# Minibinder design review: a Cyanobacteriota ATPase

The target is an ATPase from Cyanobacteriota.

Target sequence: MARAQRTSRVLDKGQVQLLKFRSVDPKMDFGNDRSITTLAKQIEQLNTQLIDYNNTLAQVDAKKLRLDEMEKTMNDLMDQLMNGVCGKYGNDSREFEMAGGIRKSDRVRKSAQARSKTLTSVR

Starting binder: SAEELRALISSAKGEYARLERVKRVALDLMAETERKKAGTGSPAAIAHAEDVLKALSEEVSQLEAKLRTTQALIDRLERELAAQ

A model of the two together, with the target as the first chain:
């Protein structure tokens, strides 16, 4: 139902690697932004972006579910209204045809045509 | 929505587990550094090991704070889900 969360092996590895670099030299810095400080900052930024990405995916999945539920509800209502038209006016009525229904007399004629071509029509 | 809350809870629990794994690595490195310190008579090697231990201890403290914050988030989200 919900899509799988994105993970990052690079993030996991980076966290462990930061600790290993600290165990060698707590202030490791080779200049030109090649430092533990830069690595720690990139880890934090990547983690923040990954969390945000997964939260957005959850929102997308929830919105899709809501749309699917609303579509089903609307289809059910349209069926209920069509049944009401059929019930009130009859299944061979002009009103049923105006609502988009196929009148019974038209279905009989189409069924006869489909039989000569080995087809049946419904609705 | 409950579906969004469940996804957020799952994400927060994953973060908690990741932080615990990182903390375990830090504790293992501290234990290794303690052994090196105990095994040397060199004042310079002892001082270096103490610097390393201090840095790793600070990382563990930060990880423990993040674990507490993440647990608090999980608890809040689970309360919100129960209220749905």
């Amino acid at each position: 139902m919900a899509r799988a969360q994105r993970t990052s092996r690079v993030l996991d590895k980076g966290q462990v690697q930061l600790l290993k670099f600290r165990s060698v030299d707590p202030k490791m810095d080779f200049g030109n932004d090649r430092s533990i400080t830069t690595l720690a900052k990139q880890i934090e930024q990547l983690n923040t972006q990954l969390i945000d990405y997964n939260n957005t995916l959850a929102q997308v999945d929830a919105k899709k579910l809501r749309l699917d539920e609303m579509e089903k509800t609307m289809n059910d209502l349209m069926d209920q209204l069509m049944n009401g038209v059929c019930g009130k006016y009859g299944n061979d009525s002009r009103e049923f045809e105006m609502a988009g229904g196929i009148r019974k007399s038209d279905r009989v004629r189409k069924s006869a045509q489909a039989r000569s071509k080995t087809l049946t029509s419904v609705r | 929505s409950a579906e969004e809350l469940r996804a957020l809870i799952s994400s927060a629990k994953g973060e908690y587990a990741r932080l615990e794994r990182v903390k375990r690595v830090a504790l293992d490195l501290m234990a290794e550094t303690e052994r090196k310190k105990a095994g040397t008579g060199s004042p310079a090697a002892i001082a270096h090991a103490e610097d390393v231990l201090k840095a790793l201890s600070e990382e563990v403290s930060q990880l423990e704070a993040k674990l507490r914050t993440t647990q608090a988030l999980i608890d809040r989200l689970e309360r919100e889900l129960a209220a749905q």

Every structure and effect reported here comes from a prediction of the interface, not from measurement.

Round 1. Ser11Asn changes a serine on the binder's first helix that hydrogen-bonds to target Gln5. The predicted effect on affinity is beneficial, and the variant becomes the incumbent. Asn11 keeps that bond, adds others to target Asn55 and the backbone of target Asn54, and rests against Asn54. Binder Ala7 also settles onto target Ala58. The longer amide side chain probably bridges polar groups that a serine hydroxyl cannot span.

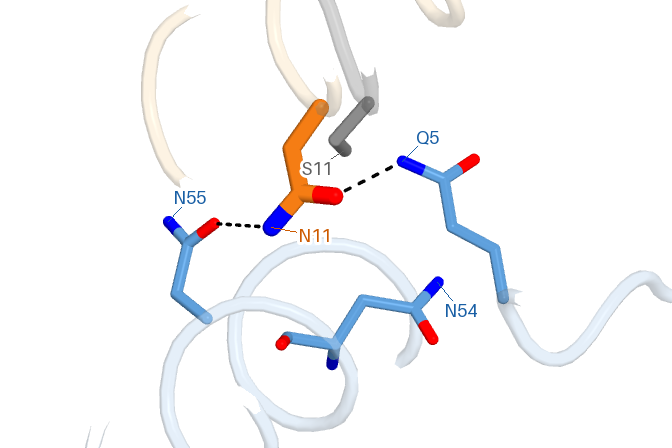
Ser11Asn beside target Gln5, Asn54 and Asn55, with the old side chain in gray, the new one in orange and target residues in blue. Throughout, dashed lines are the polar contacts of just the one model drawn; the discussion ignores those that don't recur across predictions.

Round 2. Glu15Asp shortens a first-helix acid that hydrogen-bonds to target Asn47 and lies against target Ile51. The variant is predicted to bind about as well as the incumbent, which stays. Asp15 still touches Ile51 but bonds to target Gln5 instead, so one polar contact may simply substitute for another.

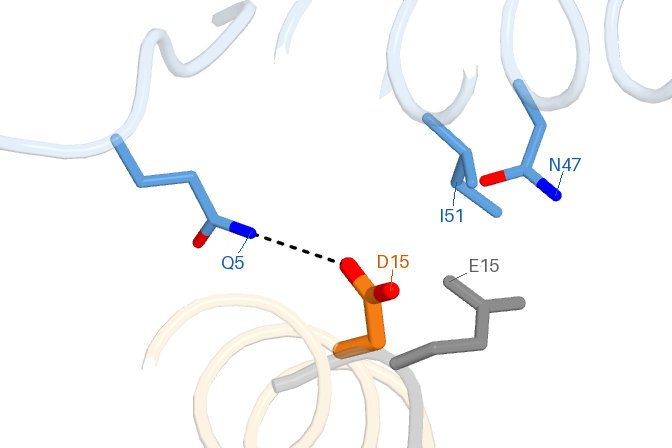
Glu15Asp with target Gln5, Asn47 and Ile51.

Round 3. Val52Glu puts a charge on the binder's second helix, where valine sits against target Ser23 and Pro26. Checked in silico, it looks like a major downgrade and is dropped. The binder can no longer be placed reliably on the target, so there are no new contacts to describe. A likely cause is the cost of stripping water from a carboxylate at a spot suited to a compact nonpolar group.

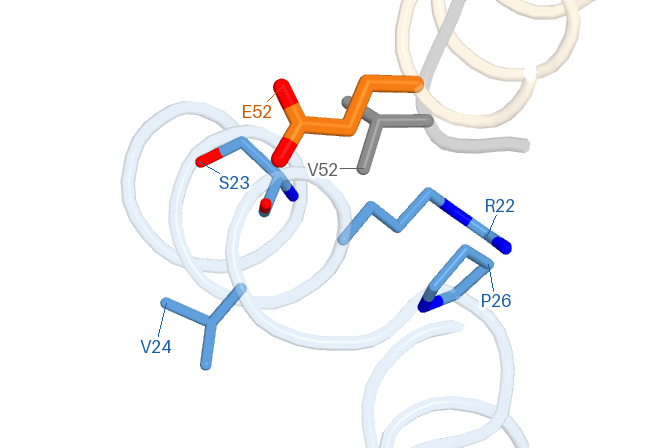
Val52Glu with target Arg22, Ser23, Val24 and Pro26.

Round 4. Glu59Leu replaces a second-helix glutamate that lies against target Leu19 and Arg22 and forms a salt bridge with the arginine. For this variant, predicted binding deteriorates sharply, and Glu59 stays. The modelled complex is too uncertain to interpret. Leucine could supply nonpolar contact but cannot pair with a charge, which suggests that the salt bridge matters.

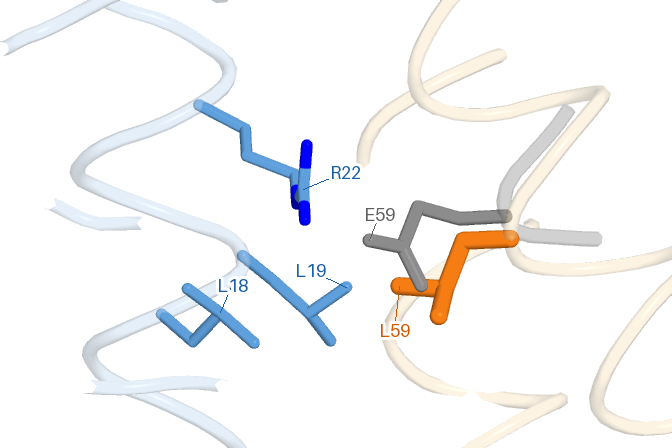
Glu59Leu with target Leu18, Leu19 and Arg22.

Round 5. Ala26Trp places a large aromatic group on the first helix, where alanine touches target Leu19. Under this mutation, the interface is expected to become much weaker, so it is not kept. No dependable binding arrangement emerges. The helices probably approach so closely here that a methyl group fits while an indole ring forces them apart.

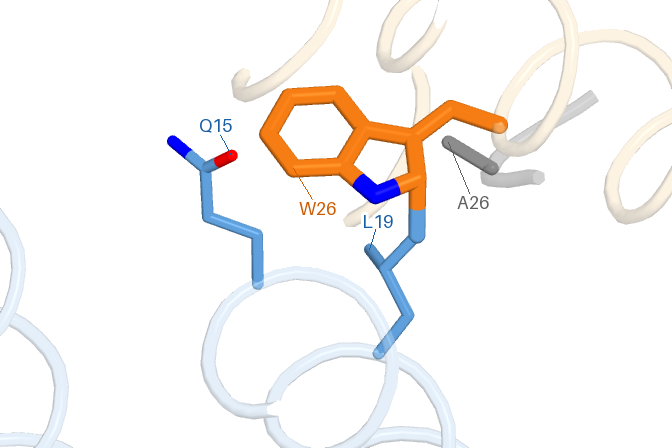
Ala26Trp with target Gln15 and Leu19.

Round 6. Arg18Leu removes a first-helix arginine that only grazes target Asn47 in the incumbent. The computed effect on affinity is detrimental, and Arg18 remains. The leucine contacts target Asp12 and Gln15, but binder Asn11 loses its hydrogen bonds to target Asn54 and Asn55, and binder Glu15 loses its bond to Asn47. The new packing may shift the helix at the expense of these polar contacts, so a residue that touches little is not necessarily free to change.

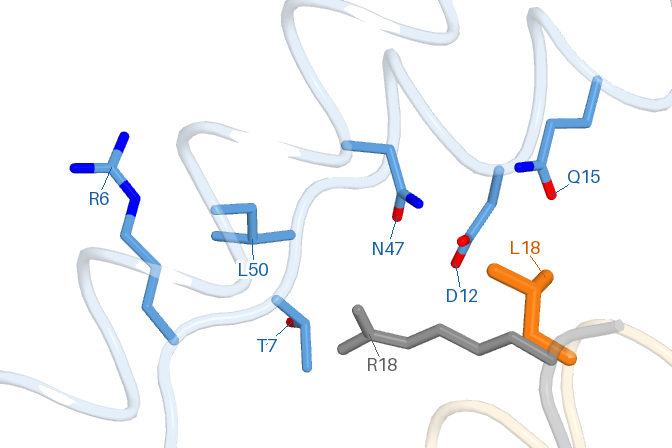
Arg18Leu with nearby target residues, including Asp12, Gln15 and Asn47.

Round 7. Glu4Leu replaces a glutamate near the start of the first helix that makes only marginal contact with target Gln59. The variant is predicted to bind the target better and becomes the incumbent, carrying Asn11 with it. Leu4 nestles against target Ala58, Gln59 and Ala62. The alanines offer a small nonpolar surface that leucine probably covers more favorably than a charged side chain can.

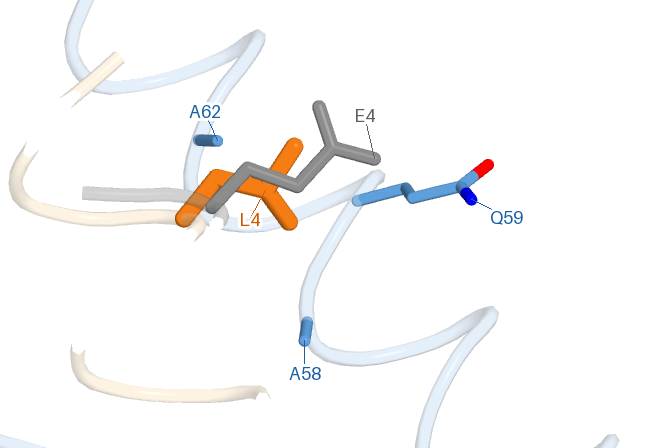
Glu4Leu with target Ala58, Gln59 and Ala62.

Round 8. Glu3Val alters the neighboring binder glutamate, which leans on target Leu65. In silico it looks like a wash, and the incumbent stands. Val3 touches the same leucine. The methylene groups of glutamate may already provide what this contact at the end of the interface can use.

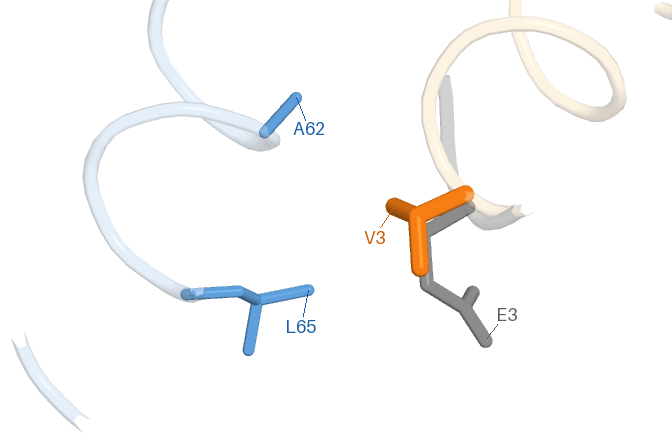
Glu3Val with target Ala62 and Leu65.

Round 9. Asn11Thr changes the binder asparagine that now touches target Gln5, bonds to it through the binder backbone, and also hydrogen-bonds to target Asn55 and the backbone of target Asn54. For this variant, modelled binding deteriorates greatly, and Asn11 is retained. Thr11 bonds only to Gln5, as the starting serine does. Both hydroxyl residues fare worse than asparagine, which points to the reach and hydrogen bonding of the amide as the useful features.

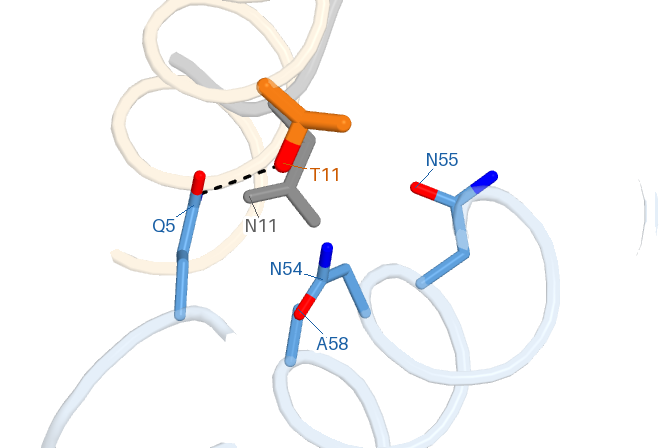
Asn11Thr with target Gln5, Asn54, Asn55 and Ala58.

Round 10. Leu29Trp enlarges a first-helix residue that rests on target Leu19 and Lys20. Under this mutation, the interface is predicted to weaken, and the leucine stays. Trp29 keeps Lys20 but trades Leu19 for target Ser23. Binder His48 moves its hydrogen bond from the backbone of target Val24 to that of Ser23 and lies against Val24 instead. Binder Val25 loses target Val16, and binder Ala55 loses target Pro26. The bulky ring seems to disturb the seating of both helices.

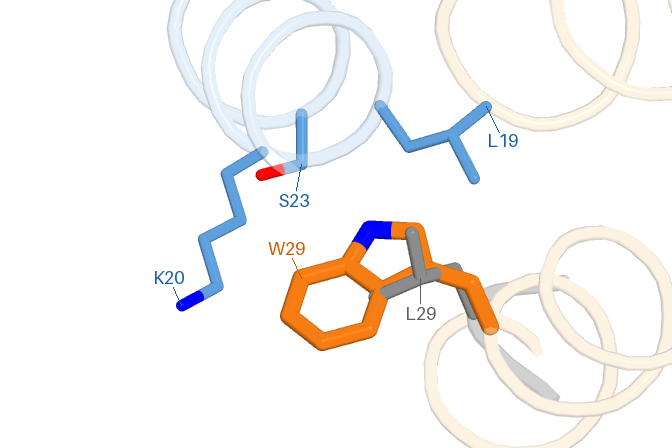
Leu29Trp with target Leu19, Lys20 and Ser23.

Round 11. Tyr16Phe removes the hydroxyl from a first-helix tyrosine that has no consistent contact with the target. No effect on affinity is expected, and the incumbent is unchanged. Phe16 likewise finds no regular partner, so the hydroxyl appears to matter little to the interface.

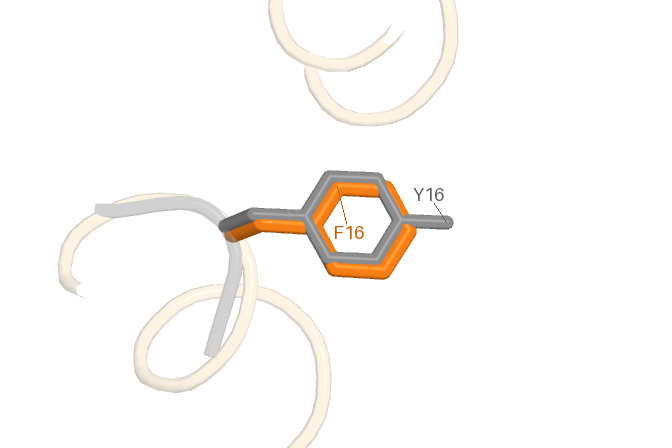
Tyr16Phe, with no target residue near enough to be drawn.

Round 12. Leu19Tyr changes the binder's own Leu19, a first-helix residue with no lasting target contact. The variant is predicted to bind better and becomes the incumbent. Tyr19 hydrogen-bonds to target Asn47, while binder Glu15 gives up its bond to that residue. Binder Leu56 gains contact with target Leu19, and binder Asn11 loses its packing against target Gln5. Tyrosine probably helps by carrying a hydroxyl far enough to reach Asn47, though the altered packing may also contribute.

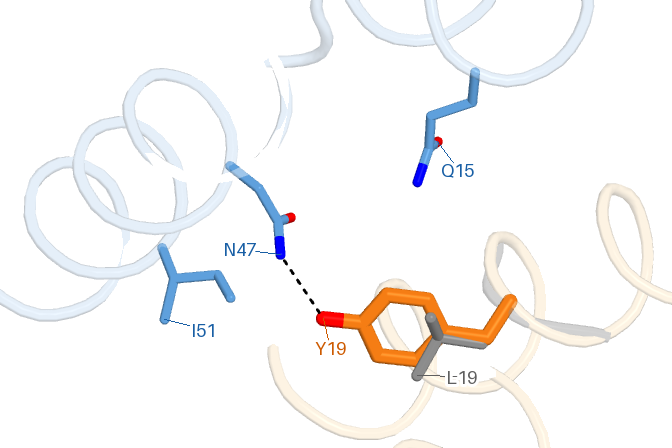
Leu19Tyr with target Gln15, Asn47 and Ile51.

Round 13. Glu3Val is now applied to the incumbent carrying Tyr19, in which binder Glu3 still lies against target Leu65. The computational check shows neither an upgrade nor a downgrade, and Glu3 stays. Valine keeps the Leu65 contact, as in round 8, suggesting that either side chain serves in both backgrounds.

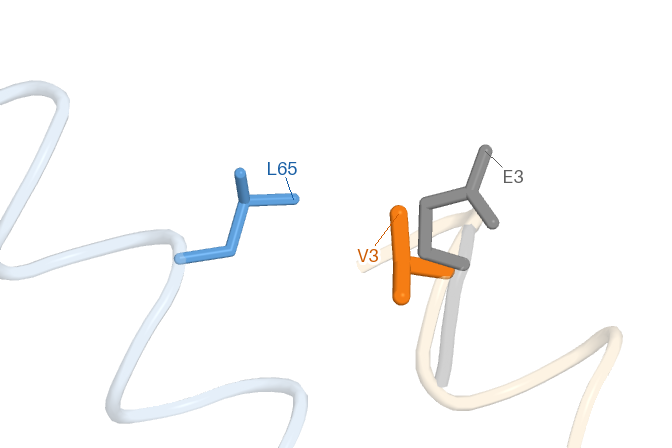
Glu3Val with target Leu65.

Round 14. Ala7Gly removes a first-helix methyl group that sits on target Ala58. For this variant, predicted binding persists essentially unchanged, and the mutation is not carried forward. Gly7 only brushes Ala58, and binder Leu4 loses contact with target Ala62. These losses, like glycine's low helix propensity, would suggest a penalty, so the contacts do not explain the result.

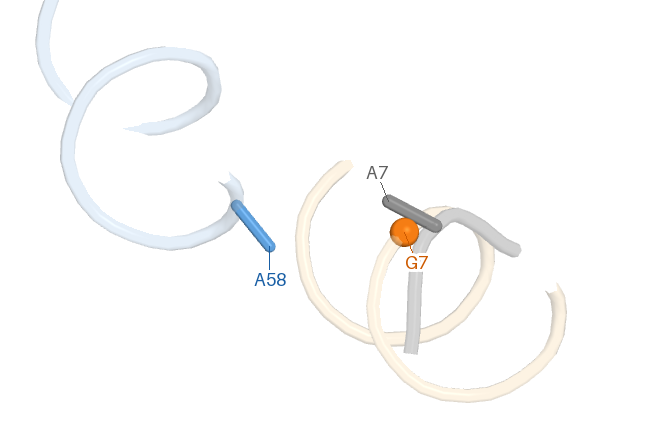
Ala7Gly with target Ala58.

Round 15. Glu15Asn puts a shorter, neutral amide in place of a binder glutamate that now rests only on target Ile51. Under this mutation, the modelled interface becomes neither stronger nor weaker, and the incumbent holds. Asn15 keeps Ile51 and adds a hydrogen bond to target Gln5, much as aspartate does in round 2. Neither the charge nor that extra bond seems to count for much here.

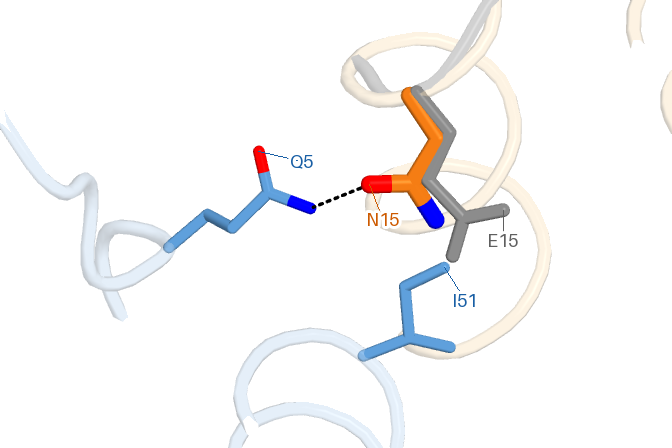
Glu15Asn with target Gln5 and Ile51.

Round 16. Ser1Ala changes the binder's first residue, which precedes the helix and just skims target Ala62. The expected effect on affinity is negligible, and Ser1 stays. Ala1 makes no persistent contact with the target, consistent with a loose chain end that contributes little.

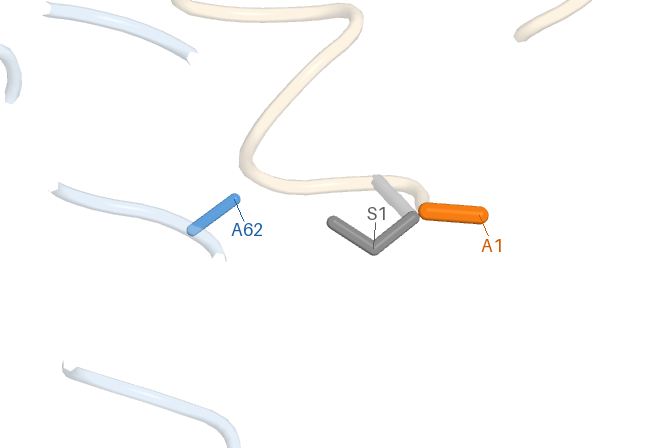
Ser1Ala with target Ala62.

The best design overall is the incumbent from round 12, Glu4Leu/Ser11Asn/Leu19Tyr. It is predicted to bind far better than the starting design, and its interface is modelled with confidence.

Final binder: SAELLRALISNAKGEYARYERVKRVALDLMAETERKKAGTGSPAAIAHAEDVLKALSEEVSQLEAKLRTTQALIDRLERELAAQ

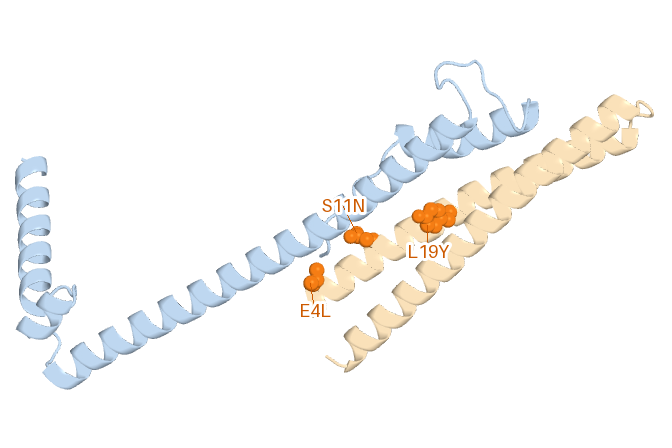
The whole final complex, with the target in pale blue, the binder in pale orange and the side chains that differ from the start as orange spheres.

The predictions favor a first helix whose chemistry follows the target surface from nonpolar to polar and back. Binder position 4 prefers leucine to glutamate over target Ala58 and Ala62. Position 11 favors asparagine, whose amide reaches target Asn54 and Asn55 where serine and threonine do not. Position 19 favors tyrosine, which bonds to target Asn47. Binder Arg18 is better kept than replaced by leucine, and in the final model it hydrogen-bonds to target Gln15 and Asn47.

Farther along, the predictions favor close nonpolar packing around target Leu19, supplied by binder Val25, Ala26, Leu29 and Leu56, with a small side chain at 26 and a medium aliphatic one at 29. On the second helix, they favor a compact nonpolar residue at 52, against target Ser23 and Pro26, and an acid at 59 to pair with target Arg22. Binder His48 bonds to the backbone of target Val24, and binder Lys66 pairs with target Glu44, but no mutation tests either.

The changes to avoid, on these predictions, are tryptophan at binder position 26 or 29, glutamate at 52, and loss of the amide at 11, the arginine at 18 or the acid at 59. Binder positions 1, 3, 7, 15 and 16 tolerate the substitutions tried, with no predicted gain in binding.